The target is a HIT domain-containing protein from the Parcubacteria group.

Target sequence: MSCIFCKIVKKEIPSDVVYEDEEILGFKDVNPEAPVHLLFVPKKHIEWTDKLSEKDLFFLAKLLSIAKKVAIEKNIFKACKFIFNVGNTGDILHIHLHLLGGWKEKIPRHNI

Starting antibody Fv, numbered sequentially along each chain: VH: QVQLQESGPGLVKPSETLSLTCTVSGFLSPYHFKHWVRQAPGKGLEWLGVILDPDIIKYNTPFTSRLTISVDTSKNQFSLKLSSVTAADTAVYYCARVDFDDDVHWGQGTLVTVSS VL: EIVLTQSPDFQSVTPKEKVTITCRASQSVSKYLHWYQQKPDQSPKLLIKHASTLESGIPSRFSGSGSGTDFTLTINSLEAEDAATYYCQQIYKFPFTFGQGTKLEIK

Backbone model:
């Protein structure tokens, strides 16, 4: 089964890259839901399971650290969202962290 | 082909601090888990701790008050300091690097003897 | 912490025989278990990662199986160079832990 984020990591599908290191890729969402909408993915195809090791979880914590760094660099950290869609709540199972921000005023609050 | 090499004094006096450095021949990434493991003579392997980066460090419970693990990425090195040593700390000390796919690269090991 | 108990502690084996070493974890480690071989005066050598994945360069006579709490290392048709001490290690939860070791000797 093909994974669109794996293809983006392999450069088989073009993307607007904002961050890259040997294990993590950050790029712009093509259908943004906020003035700044970025995706951060492990280059390795990893899906959420109830059995992830603590080592895997520390690796995934690096996604948050990098997203925080980029949010600060883009001057959106004081009003942003970090979102993981777990399981079948999204259309892509490859773990990805959404960074959303850059609204000119506070976004409406929802019952969460 | 990644090579790891432990270095440091082979003899340490009781109550002093054991200090070792692991030098990695290749690039030392912030995604590499850097481990220290020891083996007392004739005994099994004992995991001491791990560093991923300066913010993510885990120590084995008996060592939390005595053990410091650090990394210097500019030198491709990571280090171990174990304070207040006794004869029970005599062991071969190994460094190890765990890669992205959980492959493990071990150093050759260095014997540290704690003796007067 | 997760305790790993290996069995047997020691085994003397005739060449060409099949050898089975077990490792039991005190709680589930899923598939996150490695097997190592260690010869005298050498560092440990990774044989099997994630319970059953044979490491590159390791002879196919070595295999691993199991998940959760019960794991097995199998050596089909033992060779003389397989005389060593074998360790399991869990990498599921910190602190990582090793089994106490199983020493194999050749008769």
């Amino acid at each position: 089964m093909s994974c669109i984020f794996c293809k983006i990591v392999k450069k088989e599908i073009p993307s607007d890259v904002v961050y890259e290191d040997e294990e993590i890729l950050g790029f712009k969402d093509v259908n943004p839901e906020a003035p700044v909408h970025l995706l951060f993915v492990p280059k390795k195809h990893i899906e959420w399971t109830d059995k992830l090791s603590e080592k895997d979880l520390f690796f995934l914590a690096k996604l948050l650290s990098i997203a925080k760094k980029v949010a600060i660099e883009k001057n959106i950290f004081k009003a942003c969202k970090f979102i993981f869609n777990v399981g079948n709540t999204g259309d892509i199972l490859h773990i990805h962290l959404h960074l959303l921000g850059g609204w000119k005023e506070k976004i409406p609050r929802h019952n969460i | 082909q990644v090579q790891l090499q432990e270095s440091g004094p082979g003899l340490v006096k009781p109550s002093e601090t054991l200090s070792l450095t692991c030098t990695v021949s290749g690039f030392l990434s912030p995604y590499h888990f850097k481990h220290w493991v020891r083996q007392a003579p004739g005994k099994g392997l004992e995991w001491l701790g791990v560093i991923l980066d300066p913010d993510i460090i885990k120590y084995n419970t008996p060592f939390t008050s005595r053990l410091t693990i650090s990394v210097d990425t500019s030198k491709n090195q990571f280090s171990l300091k174990l304070s207040s040593v006794t004869a029970a700390d005599t062991a071969v000390y190994y460094c190890a690097r765990v890669d992205f796919d959980d492959d493990v690269h071990w150093g050759q090991g260095t014997l540290v003897t704690v003796s007067s | 912490e997760i305790v790993l108990t290996q069995s047997p502690d020691f085994q003397s084996v005739t060449p060409k025989e099949k050898v089975t070493i077990t490792c039991r974890a005190s709680q589930s480690v899923s598939k996150y278990l490695h097997w190592y071989q260690q010869k005298p005066d050498q560092s440990p050598k990774l044989l099997i990662k994630h319970a059953s994945t044979l490491e590159s360069g390791i002879p196919s006579r070595f295999s691993g199986s199991g998940s959760g709490t019960d794991f097995t290392l199998t050596i089909n048709s033992l060779e003389a160079e397989d005389a060593a001490t074998y360790y399991c290690q869990q990498i599921y939860k910190f602190p990582f832990t090793f089994g106490q070791g199983t020493k194999l000797e050749i008769k």

All structures and binding outcomes here are computed predictions, not experimental measurements.

What happens when the starting design takes the swap VH F100Y?

Predicted binding stays about the same. VH Phe100, in CDR-H3, rests against the target's Glu23, Lys44 and Phe59. Tyrosine keeps the aromatic ring and adds a hydroxyl, trading the Glu23 contact for one with target Ile46. The hydroxyl finds no hydrogen-bond partner on the target, which may be why little changes. The starting design remains the current lead.

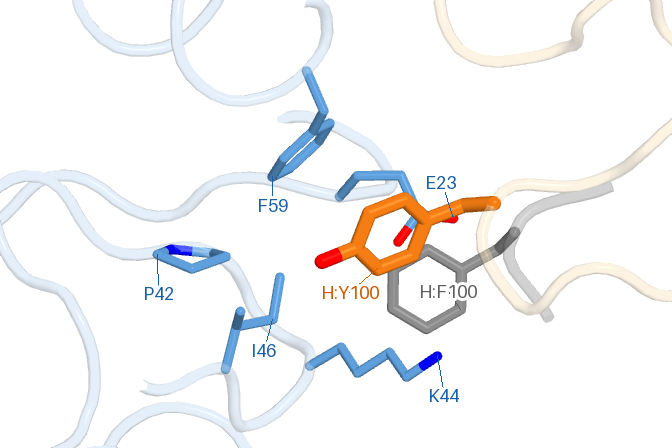
VH F100Y near target Glu23, Lys44, Ile46 and Phe59, with the old side chain in gray, the new one in orange and target residues in blue. Dashes in these pictures mark polar contacts in a single prediction; the description keeps to bonds found in a majority of the models.

How does VH Y31F, in CDR-H1, compare with the current lead?

This swap is predicted to weaken binding. VH Tyr31 hydrogen-bonds to target Asp21 and nestles among Asp21, Glu22, Glu23, Ile24, Phe59 and Lys62. Phenylalanine lacks the hydroxyl, so losing that bond is a plausible cause, although the variant cannot be placed reliably enough to check. The swap is dropped.

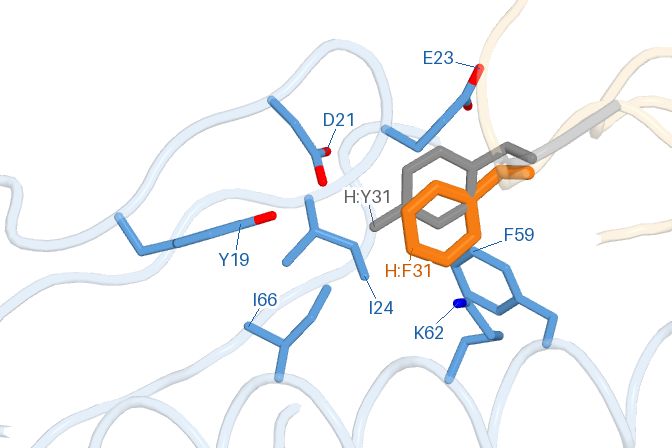
VH Y31F among target residues including Asp21, Glu23, Ile24, Phe59 and Lys62.

What do the two serines of VH P30S+K58S do?

Together they are predicted to strengthen binding. In CDR-H1, VH Pro30 only grazes target Glu22 and Lys62, whereas serine, with its small polar side chain, hydrogen-bonds to Lys62. In CDR-H2, VH Ser58 touches target Phe58 as the lysine did, without the long, charged side chain. Elsewhere, VH Ile56 gains contact with target Lys62, VL Phe94 and VL Phe96 reach target Lys55, and VL Ser30 leaves target Lys51.

The new hydrogen bond may help, as may shedding a positive charge near a lysine-rich surface, but neither swap can be credited alone. This design becomes the current lead.

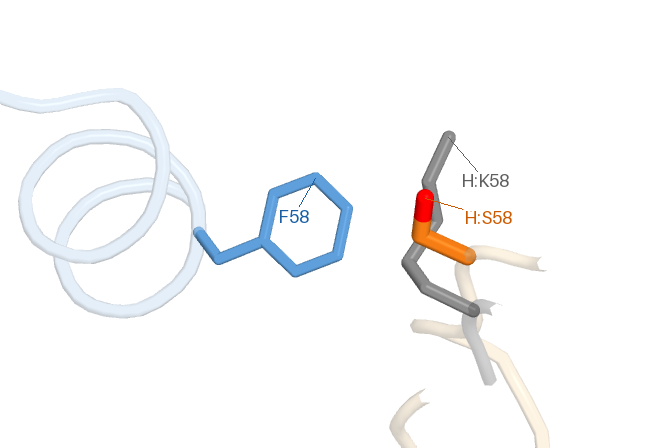
VH K58S beside target Phe58.

With those serines in place, how does VH Y31F fare?

It is predicted to weaken binding sharply. In the current lead, VH Tyr31 still bonds to target Asp21 and lies against the same neighbours. The phenylalanine variant again yields no dependable model of the complex, which suggests that the serines cannot make up for the missing hydroxyl. Tyrosine stays.

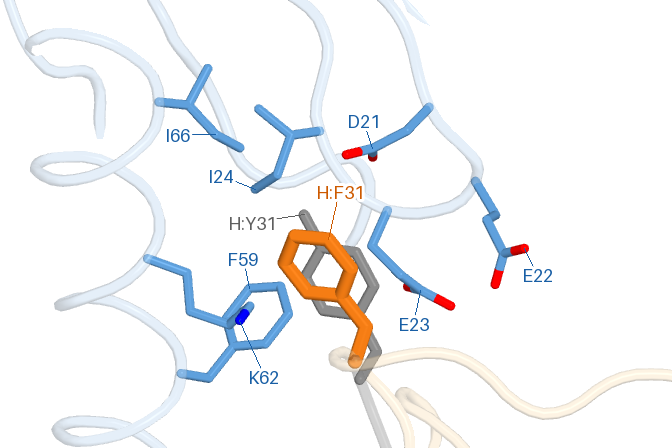
VH Y31F with target Asp21, Glu22, Glu23, Ile24, Phe59 and Lys62.

What follows from VL Y92T, in CDR-L3?

The prediction is weaker binding. VL Tyr92 leans on target Ser53, and its backbone hydrogen-bonds to the backbone of target Glu54. Threonine preserves that bond, which needs no particular side chain, but loses the Ser53 contact, while VH Phe100 parts from target Glu23. A side chain that branches close to the backbone may sit less comfortably in this loop. The current lead is unchanged.

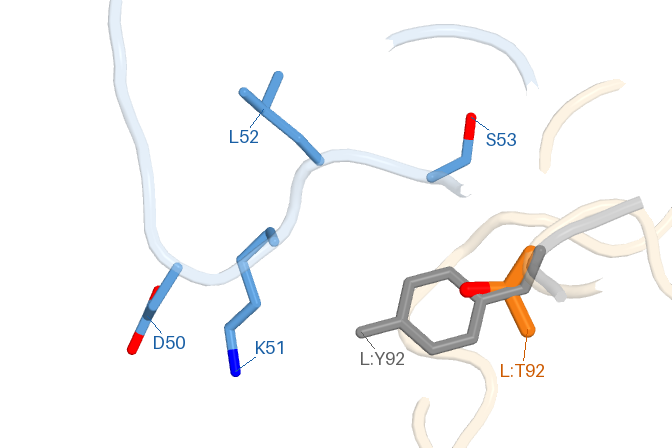
VL Y92T alongside target Asp50, Lys51, Leu52 and Ser53.

How does the interface respond to VH F33D + VL F94Q?

The pair is predicted to weaken binding greatly. VH Phe33, in CDR-H1, contacts target Lys55, Phe58 and Phe59. VL Phe94, in CDR-L3, covers target Glu54, Lys55 and Phe58 and makes a backbone hydrogen bond to Glu54. The variant's placement is uncertain, but aspartate and glutamine are probably poor substitutes for rings against this partly aromatic helix. The loss cannot be assigned to either swap, and neither is kept.

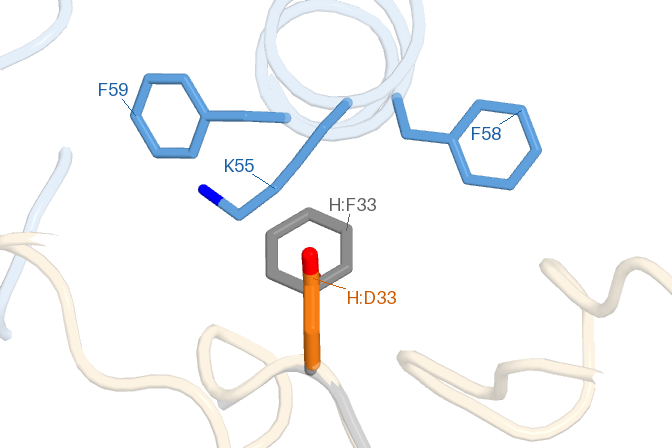
VH F33D, laid onto the earlier design's pose, with target Lys55, Phe58 and Phe59.

What about changing a tyrosine on each chain, with VH Y31K + VL Y32S?

Binding is predicted to be far weaker, and no trustworthy pose emerges. VH Tyr31 supplies broad packing and the bond to target Asp21. VL Tyr32, in CDR-L1, lies against target Ser53 and hydrogen-bonds to Asp56 and the backbone of Lys51. Lysine might seem suited to the acidic patch around Asp21, but it lacks a flat ring, and serine has little of tyrosine's reach. Either swap or both could be responsible, and both are discarded.

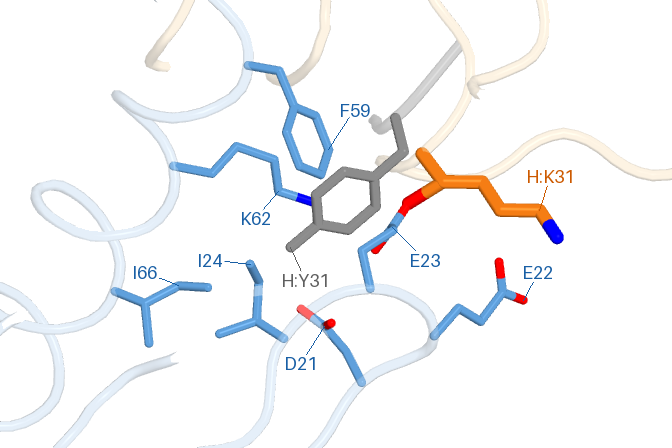
VH Y31K facing target Asp21, Glu22, Glu23, Ile24, Phe59 and Lys62.

What does a larger ring do in VL F94W?

Tryptophan is predicted to weaken binding substantially. VL Phe94 fits against target Glu54, Lys55 and Phe58 while holding a backbone hydrogen bond to Glu54. The bulkier indole may not fit that arrangement, although the modelled complex is too uncertain to show its contacts. Phenylalanine is retained.

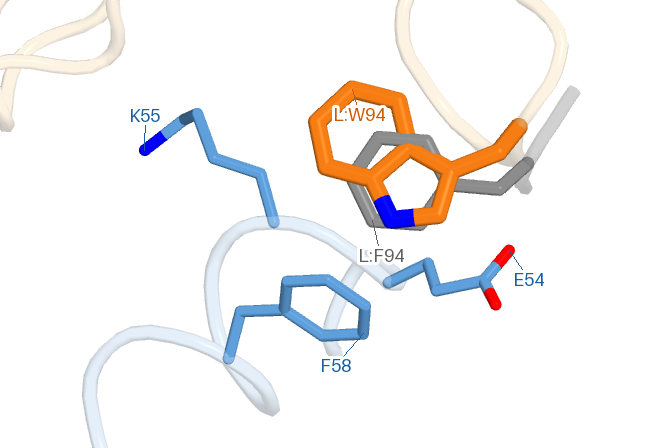
VL F94W next to target Glu54, Lys55 and Phe58.

How does VH F100Y behave in the design carrying VH Ser30 and Ser58?

Here it is predicted to strengthen binding. As before, the ring keeps target Lys44 and Phe59 and exchanges Glu23 for Ile46. Now, however, VH Tyr100 also forms a hydrogen bond to target Asp56 and a backbone hydrogen bond to Lys55. VH Leu52 picks up target Phe58, while VL Phe96 loses target Lys55. The added polar contacts may contribute, though the swap's value evidently depends on the surrounding sequence. This design is the new current lead.

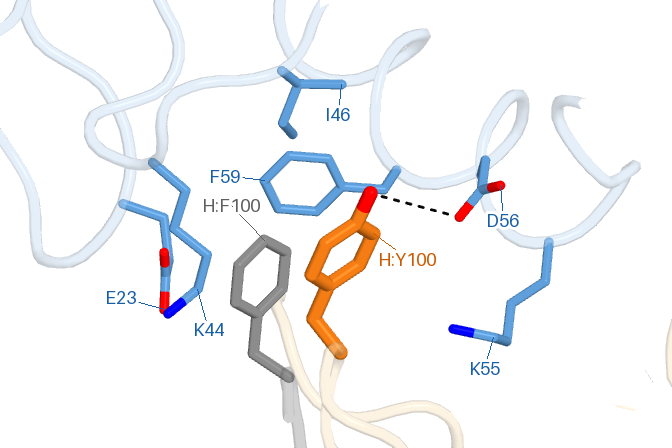
VH F100Y with target Glu23, Lys44, Ile46, Lys55, Asp56 and Phe59.

Where does VL I91L leave the design?

Predicted binding is essentially unchanged. Isoleucine and leucine are hydrophobic isomers, and at this CDR-L3 position each merely brushes target Ser53 and Lys55. Packing against Lys55 passes from VL Phe94 to VL Phe96, apparently an even trade. The current lead keeps its isoleucine.

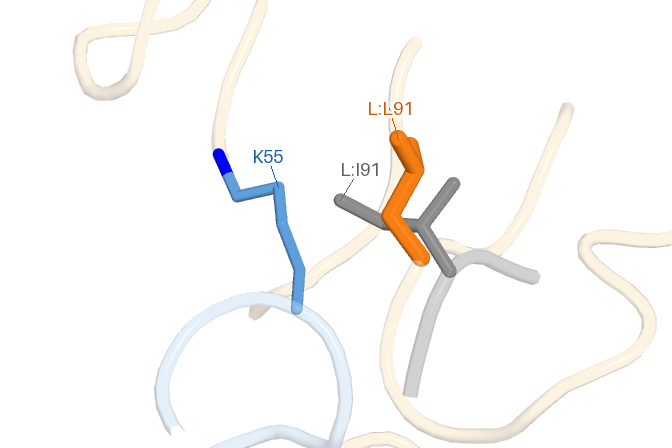
VL I91L near target Lys55.

What is the effect of VH I56R, in CDR-H2?

The swap is predicted to weaken binding. VH Ile56 makes a simple hydrophobic contact with target Phe58. Arginine keeps it, extends to target Ala61 and Lys62, and hydrogen-bonds to Ser65 and the backbone of Ala61. VL Phe96 also regains target Lys55. However, arginine brings its positive charge close to that of Lys62, and the repulsion may outweigh the extra contacts. It is not carried forward.

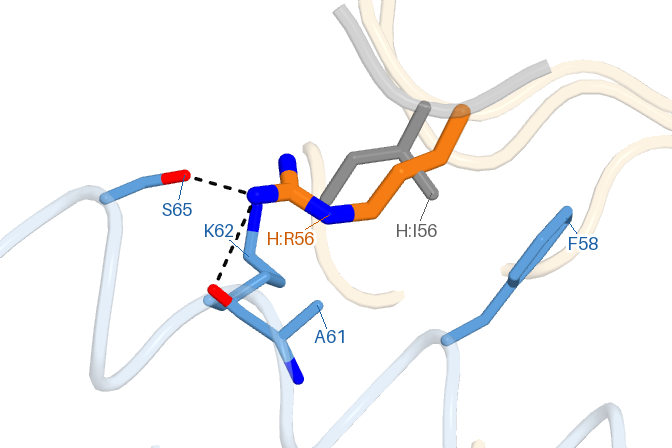
VH I56R beside target Phe58, Ala61, Lys62 and Ser65.

How does asparagine fare in VL Y92N?

Binding is predicted to hold roughly steady. VL Asn92 keeps the backbone bond to target Glu54 and gives up the tyrosine's contact with Ser53, while VH Tyr100 gains packing against target Asp56. Threonine loses Ser53 too, so that contact alone is unlikely to explain its poorer result; side-chain shape or the changed background may matter more. The current lead stands.

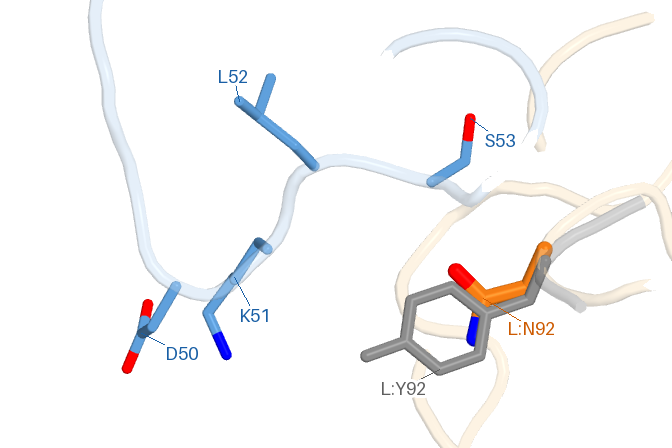
VL Y92N alongside target Asp50, Lys51, Leu52 and Ser53.

What does VH Y31F do now that VH Tyr100 is present?

Once more it is predicted to weaken binding. This time the contacts can be read: VH Phe31 touches the same target residues as tyrosine but loses the hydrogen bond to target Asp21. VH Leu52 also slips away from target Phe58. With the ring's packing preserved, the hydroxyl is the likeliest reason tyrosine is favored in each background. The swap is set aside.

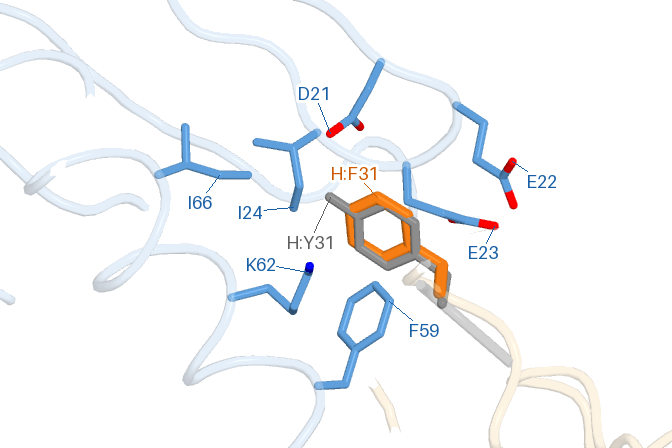
VH Y31F amid target Asp21, Glu22, Glu23, Ile24, Phe59 and Lys62.

What comes of combining VH Y100L + VL Y32D?

The pair leaves predicted binding about level. VH Leu100 touches target Glu23 and Phe59, giving up the tyrosine's hydrogen bonds and its packing with Lys44 and Ile46. VL Asp32 only skims target Ser53 and has no bond to Lys51 or Asp56, while VL Phe96 regains target Lys55. The contacts do not explain why these losses cost so little, and the result cautions against treating the bonds to Asp56 as essential. The current lead keeps both tyrosines.

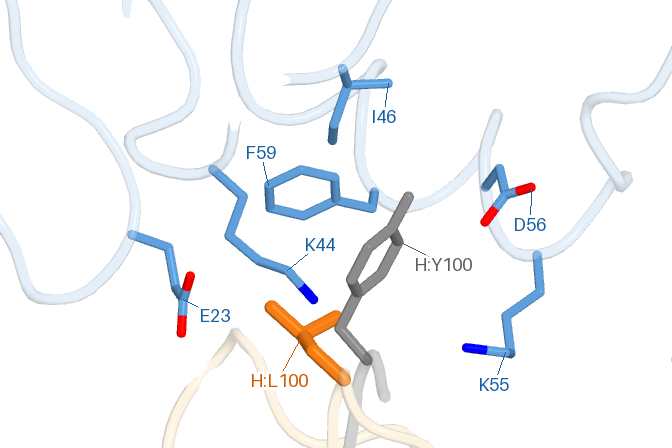
VH Y100L with target Glu23, Lys44, Ile46, Lys55, Asp56 and Phe59.

What happens with VH V98A, in CDR-H3?

The smaller side chain is predicted to strengthen binding. Neither valine nor alanine has a lasting contact with the target, but nearby VH Tyr100 gains packing against target Asp56. Alanine may let the loop settle differently. That is only an inference, since the same contact appears with VL Y92N without a clear benefit. The swap is kept.

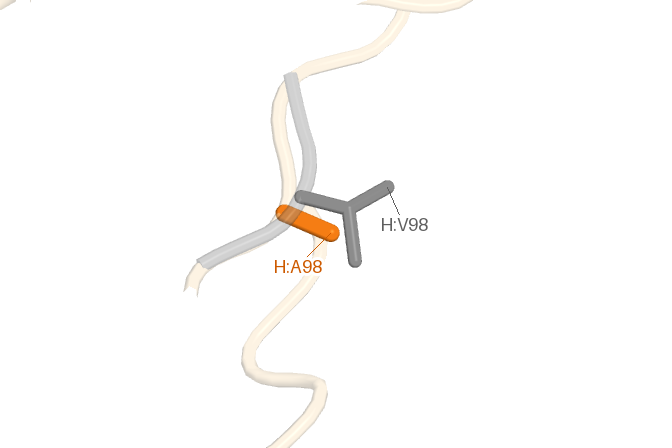
VH V98A, with no target residue close enough to be drawn.

The best design overall carries VH P30S+K58S+V98A+F100Y. It is predicted to bind far more strongly than the start, with moderate confidence in the modelled interface.

Its sequence: VH: QVQLQESGPGLVKPSETLSLTCTVSGFLSSYHFKHWVRQAPGKGLEWLGVILDPDIISYNTPFTSRLTISVDTSKNQFSLKLSSVTAADTAVYYCARADYDDDVHWGQGTLVTVSS VL: EIVLTQSPDFQSVTPKEKVTITCRASQSVSKYLHWYQQKPDQSPKLLIKHASTLESGIPSRFSGSGSGTDFTLTINSLEAEDAATYYCQQIYKFPFTFGQGTKLEIK

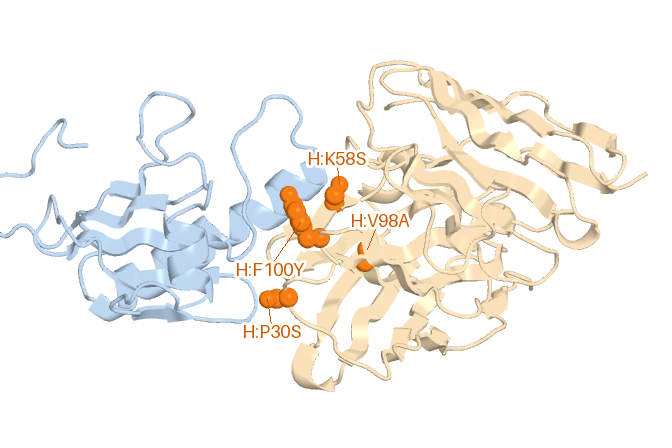
The whole final complex, with the target in pale blue, the binder in pale orange and side chains that differ from the start as orange spheres.

For this target, the predictions favor aromatic packing bordered by polar partners. The clearest preference is for tyrosine at VH 31, with a ring to lie against target Ile24 and Phe59 and a hydroxyl for Asp21. VH Phe33 and VL Phe94 cover the target helix around Lys55 and Phe58, supported by hydrophobic VH Leu52 and Ile56. The target's lysines meet acidic side chains: in the final model, VH Asp53, Asp101 and Asp102 form salt bridges with target Lys62, Lys44 and Lys55, respectively.

The predictions also favor serines at VH 30 and 58, taken as a pair, and a small alanine at VH 98. With those serines present, tyrosine is preferred to phenylalanine at VH 100, although leucine there does about as well when paired with VL Asp32. VL 91 accepts leucine, and VL 92, which binds target Glu54 through its backbone, accepts asparagine.

The changes to avoid, by these predictions, are removing the hydroxyl of VH Tyr31, placing arginine at VH 56 near target Lys62, enlarging VL Phe94 to tryptophan and putting threonine at VL 92. So are the paired replacements of interface rings with charged or polar side chains at VH 33 and VL 94, or at VH 31 and VL 32.